# Fitting a minibinder to a germin-like protein

The target is a germin-like protein from Pentapetalae.

Target sequence: MAVDPDNLQDACPTTTTFTPQTIHINGFPCKNPNNITAADFKTSRLNHPGDTDVFVRSSTTIVTAADFPGLNTLGLSVARTDIEVDGLVLPHSHPRASEMFFVSKGVVVAGFIDTKNQLFQKVLKEGDVFVFPRGLLHYCLNAGFENATVYSVLNSQNPGVVGDRL

Starting binder sequence: GKSIEELRREVRELKIEILSYLNGRYAIIMAYIIDYLYDRAKDDPKRLERLIDKLKKYKDVFKKAYKENDDDDDDDDDDN

All structures and changes in binding described here are computational predictions, not measurements.

## The second helix and the target's I113 and P91

The first round combines L22F, R25W and Y32T in the binder, and the variant ranks far lower than the starting design. Loop residue L22 only grazes the target's R165 and L166. On the binder's second helix, R25 hydrogen-bonds to the target's N117 and the backbone of D114 and T115, while Y32 lies against L119, Q121 and Y139. The variant has no reliable placement on the target, and no single swap can be blamed.

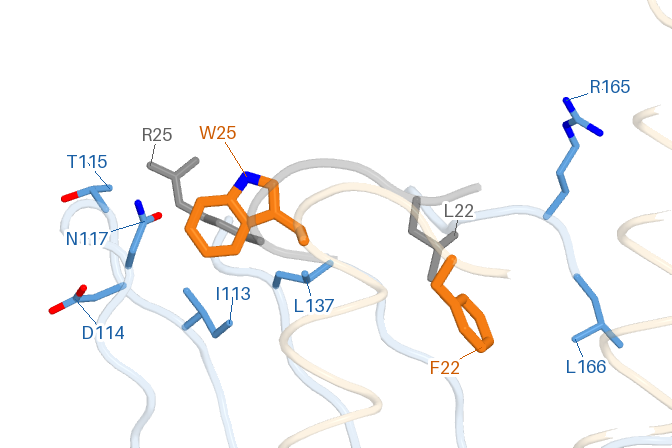
R25W and L22F near the target's D114, T115, N117 and R165, with old side chains in gray, new ones in orange and target residues in blue. Each close-up shows one of several predicted models, with close polar atoms joined by dashes; the text follows the consensus of the predictions, so the two can differ.

R25L alone is predicted to weaken binding greatly. Leucine still touches the target's I113 and N117, but arginine's hydrogen bonds disappear, as does the contact with T115. This polar edge of the site probably needs a long hydrogen-bond donor.

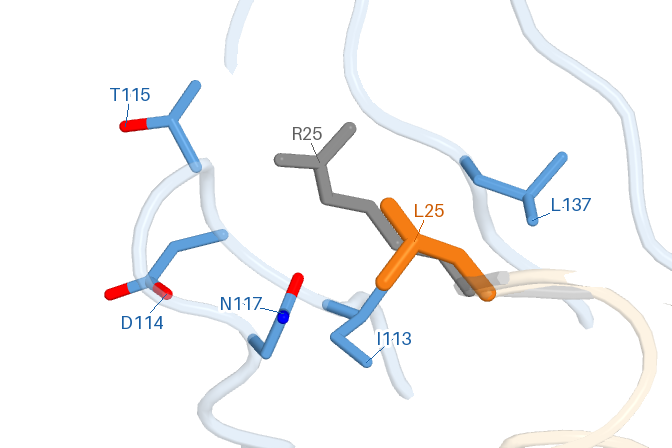
R25L beside the target's I113, D114, T115 and N117.

With Y26L, one residue along, the modelled interaction gets much weaker. The binder's tyrosine spreads over the target's P91, L137, D164 and R165, whereas leucine reaches only P91. A broad ring seems to cover this patch better than a shorter, branched side chain.

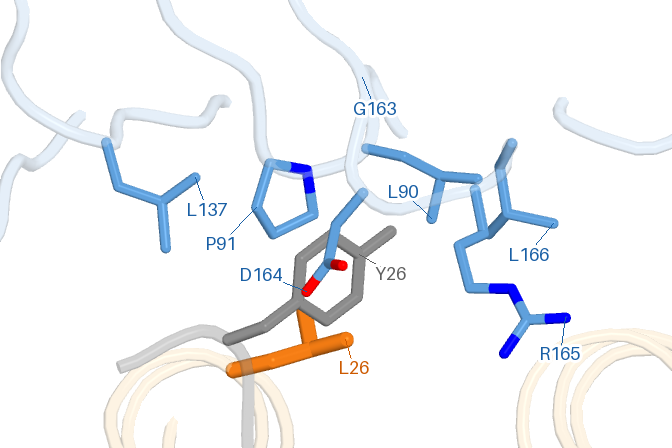
Y26L facing the target's P91, L137, D164 and R165.

The next round joins R25H, Y26Q and Y36R, and ranks far lower. Besides altering both positions just examined, it removes the binder's Y36 ring from the target's V109, L141 and A143. A charge would plausibly suit that nonpolar surface poorly, but no dependable bound structure emerges to show what each swap does.

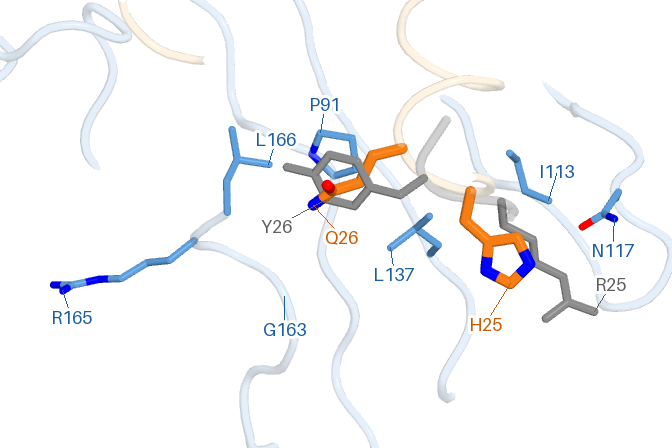
Y26Q and R25H near the target's P91, I113, N117 and L137.

Together, Y26K, Y32E and K54R are predicted to impair binding severely. K26 leaves the tyrosine's partners to touch the target's L166 and hydrogen-bond to the G163 backbone. E32 bonds to the target's Q121 but loses Y139. On the binder's third helix, R54 trades lysine's bond to the target's D86 backbone for one to the F55 backbone. The new polar contacts may be poor compensation for the lost rings. The starting design remains the incumbent.

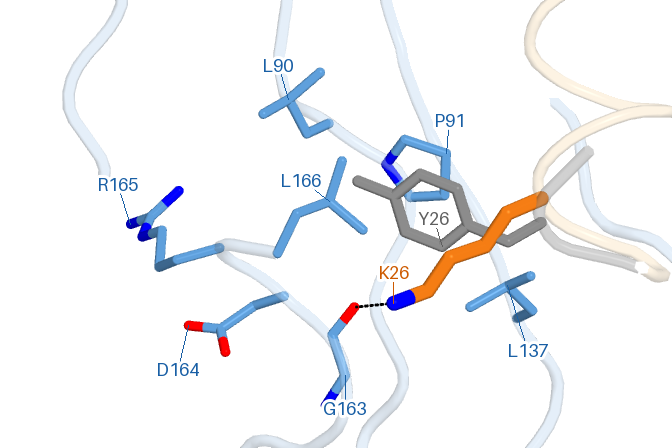
Y26K among the target's P91, G163, R165 and L166.

## The middle of the second helix

I29L ranks higher and becomes the incumbent. Leucine keeps isoleucine's contacts with the target's P91, I113, L137 and Y139, and adds H138. Neighbors adjust too: the binder's Y32 gives up the target's Q121 for I113 and a hydrogen bond to the N117 backbone, while its Y26 and I33 lose L137 and L141, respectively. Moving the side chain's branch farther from the backbone may let the helix settle better into this hydrophobic patch.

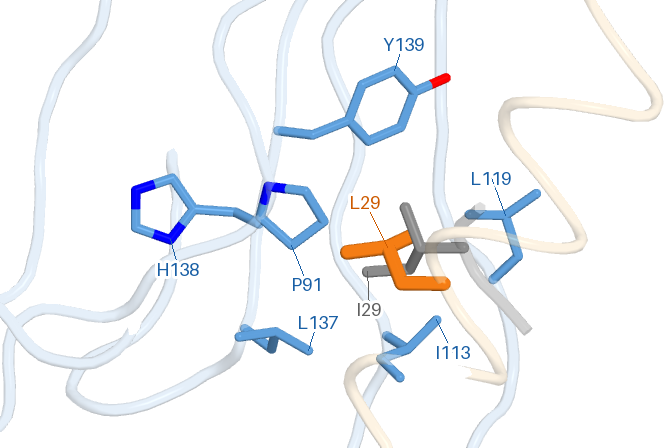
I29L amid the target's P91, I113, L137, H138 and Y139.

## Around the target's F55, L141 and A143

When L37M, V61E and D76A are added together, the modelled interaction gets stronger, and all three are carried forward. M37, on the second helix, meets the target's L141 as leucine did. E61, on the third, keeps valine's contact with the target's F55 but loses L166. Loop position 76 has no lasting contact with the target in either form. These contacts do not explain the gain, and no swap can take individual credit.

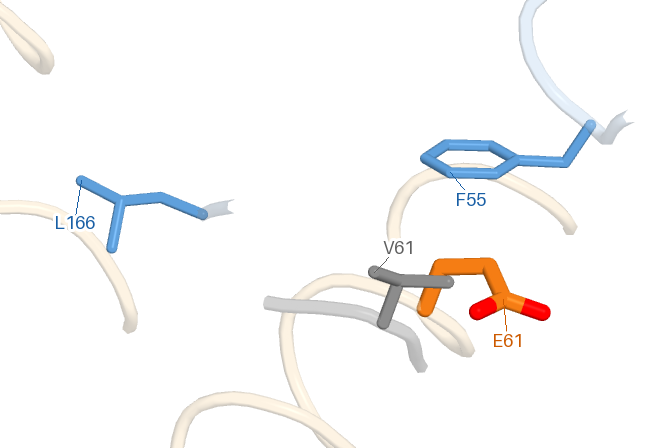
V61E next to the target's F55 and L166.

R40K leaves predicted binding essentially unchanged, so the incumbent keeps arginine. The binder's R40 rests on the target's A143 and hydrogen-bonds to its backbone, while lysine finds no steady partner. Elsewhere, contacts come and go, including a new backbone hydrogen bond between the binder's N23 and the target's R165. Either the A143 bond contributes little or these shifts offset its loss.

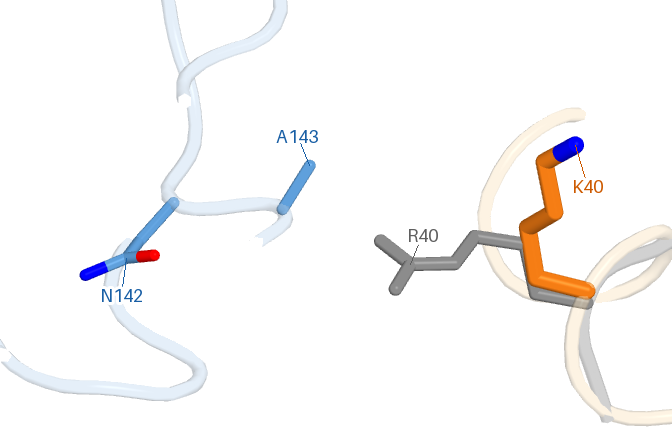
R40K beside the target's N142 and A143.

## The hydrophobic face from L88 to Y139

I33Y is predicted to weaken binding. The binder's isoleucine sits against the target's L88, P91 and Y139. Tyrosine keeps L88, reaches L141 and hydrogen-bonds to the D86 backbone, but abandons P91 and Y139. The binder's Y32 also loses its hold on the target's I113 and N117, suggesting that the bulky ring disturbs the seating of the helix.

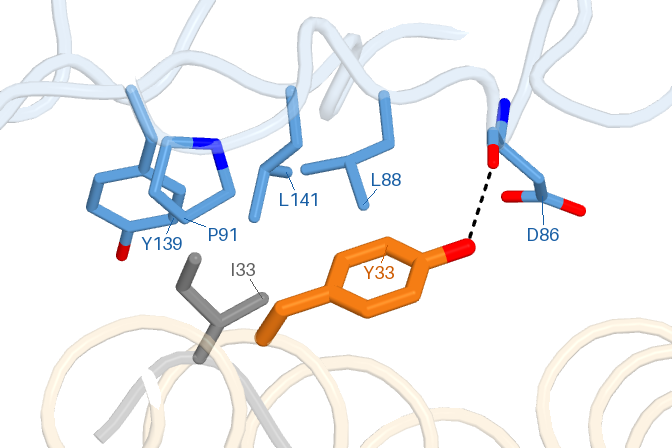
I33Y among the target's D86, L88, P91, Y139 and L141.

A round with L29M, I33E and F62Y ranks far below the incumbent. M29 retains leucine's partners and adds the target's F112. E33 loses the target's P91 and brings a charge up against L88 and Y139. On the third helix, Y62 keeps phenylalanine's contact with the target's L166 but not L90. Partly burying a carboxylate is a plausible cost, though this combination cannot establish it.

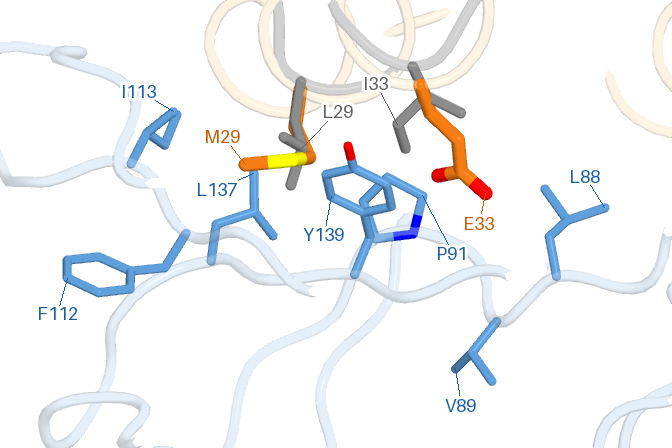
L29M and I33E facing the target's L88, P91, F112 and Y139.

The modelled interaction becomes far weaker with I28L, L29R and F62R, and the binder's position on the target is uncertain. In the incumbent, I28 touches the target's N117, while L29 and F62 cover largely nonpolar surfaces. Arginine at either of the latter positions would probably be costly to strip of water.

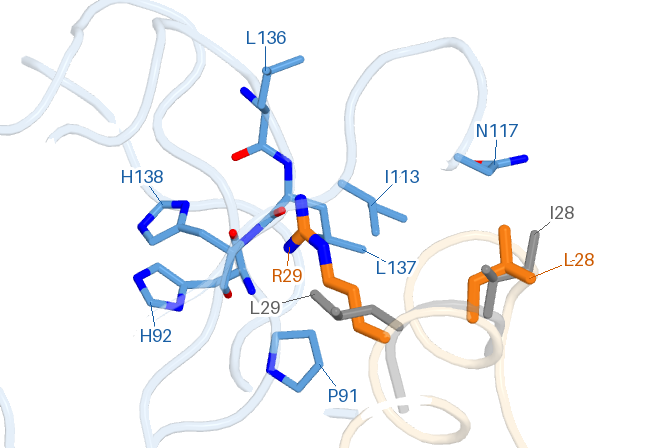
L29R and I28L, overlaid on the incumbent's pose, near the target's P91, I113, N117 and L137.

Combining I33T, Y36K and E61Q is predicted to impair binding greatly. T33 loses the target's P91, and the binder's Y32 loses its bond to N117. K36 still meets the target's V109 and L141, and Q61 still meets F55. Similar partners can conceal different chemistry: threonine and lysine likely cover hydrophobic surfaces less well than isoleucine and tyrosine.

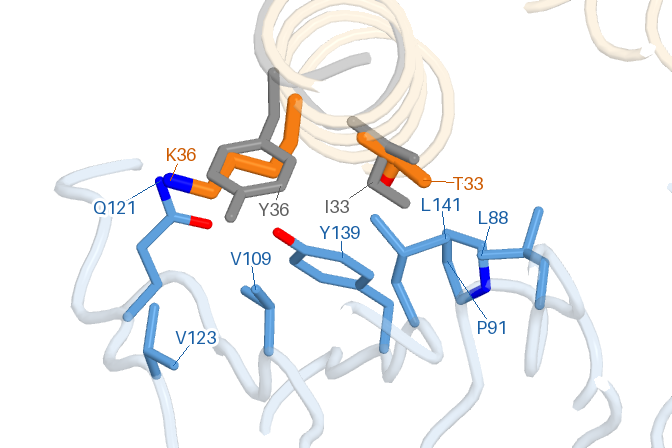
Y36K and I33T against the target's L88, P91, V109, Y139 and L141.

On its own, L29M ranks about level with the incumbent and is not retained. Methionine again keeps leucine's partners and adds the target's F112, so this patch seems to accept either. The earlier drop with L29M therefore points toward I33E, F62Y or the combination.

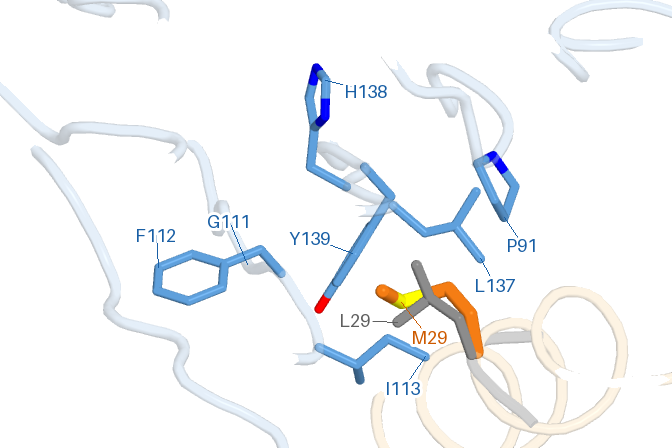
L29M amid the target's P91, F112, I113, L137 and Y139.

## The third helix and the target's F55, D86 and L166

E61L ranks lower. Leucine keeps the target's F55 and regains L166, which valine also touched, but the binder's Y58 loses the target's V56 and its F62 loses L90. Extra nonpolar contact at this position may come at the expense of neighboring packing.

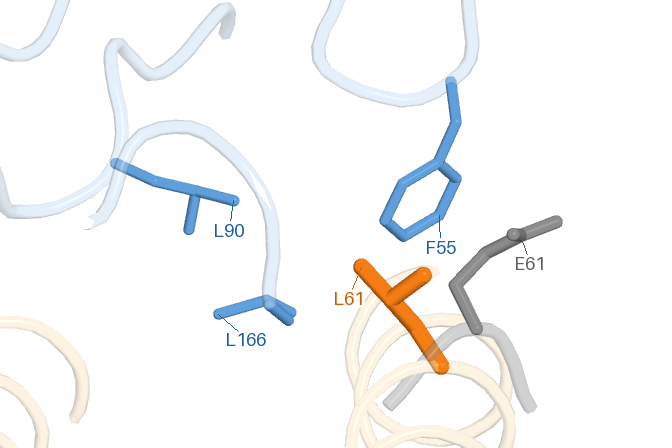
E61L beside the target's F55, L90 and L166.

I33R, K54H and F62Y together are predicted to weaken binding sharply, and yield no trustworthy bound arrangement. Arginine puts a charge where isoleucine faced the target's L88, P91 and Y139. Histidine may be too short for lysine's bond to the target's D86 backbone, and tyrosine adds a hydroxyl near L90 and L166. Their separate effects remain unresolved.

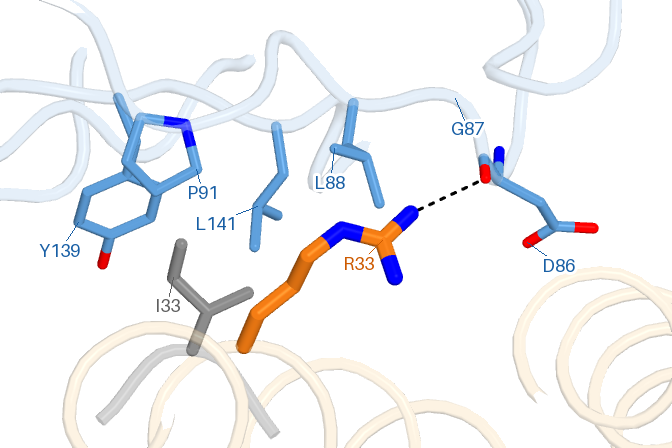
I33R near the target's L88, P91 and Y139.

## The complex as a whole

The best design carries I29L, L37M, V61E and D76A. It ranks far higher than the start, and its interface is predicted with confidence.

Final binder sequence: GKSIEELRREVRELKIEILSYLNGRYAILMAYIIDYMYDRAKDDPKRLERLIDKLKKYKDEFKKAYKENDDDDDDADDDN

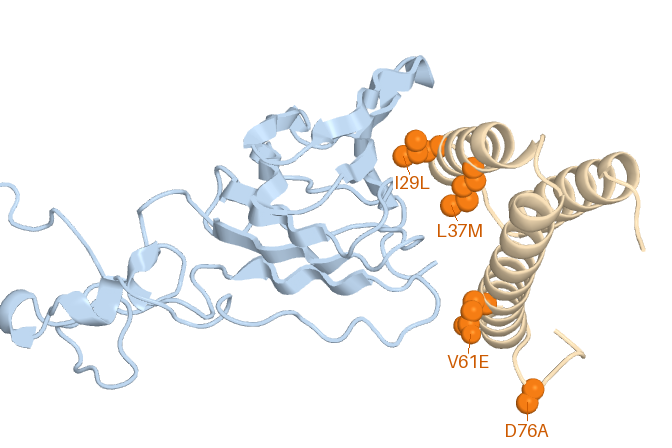
The final complex, with the target in pale blue, the binder in pale orange and side chains that differ from the start as orange spheres.

The predictions favor a hydrophobic center on the binder's second helix: leucine or methionine at 29 against the target's P91, I113, L137 and Y139, and a compact isoleucine at 33 against L88, P91 and Y139. Beside this center, they favor arginine at 25, hydrogen-bonding to the target's T115 and N117. They also prefer tyrosine to leucine at 26, although that comparison comes from the starting design and the final ring contacts only P91.

At the margins, position 40 tolerates arginine or lysine, and 61 does better with glutamate than leucine. The binder's Y32, Y36, K54 and F62 look worth keeping, though they are only ever swapped in groups. The predictions argue against leucine at 25 or 26, a bulky ring at 33 and, more tentatively, charged or polar replacements across the hydrophobic face.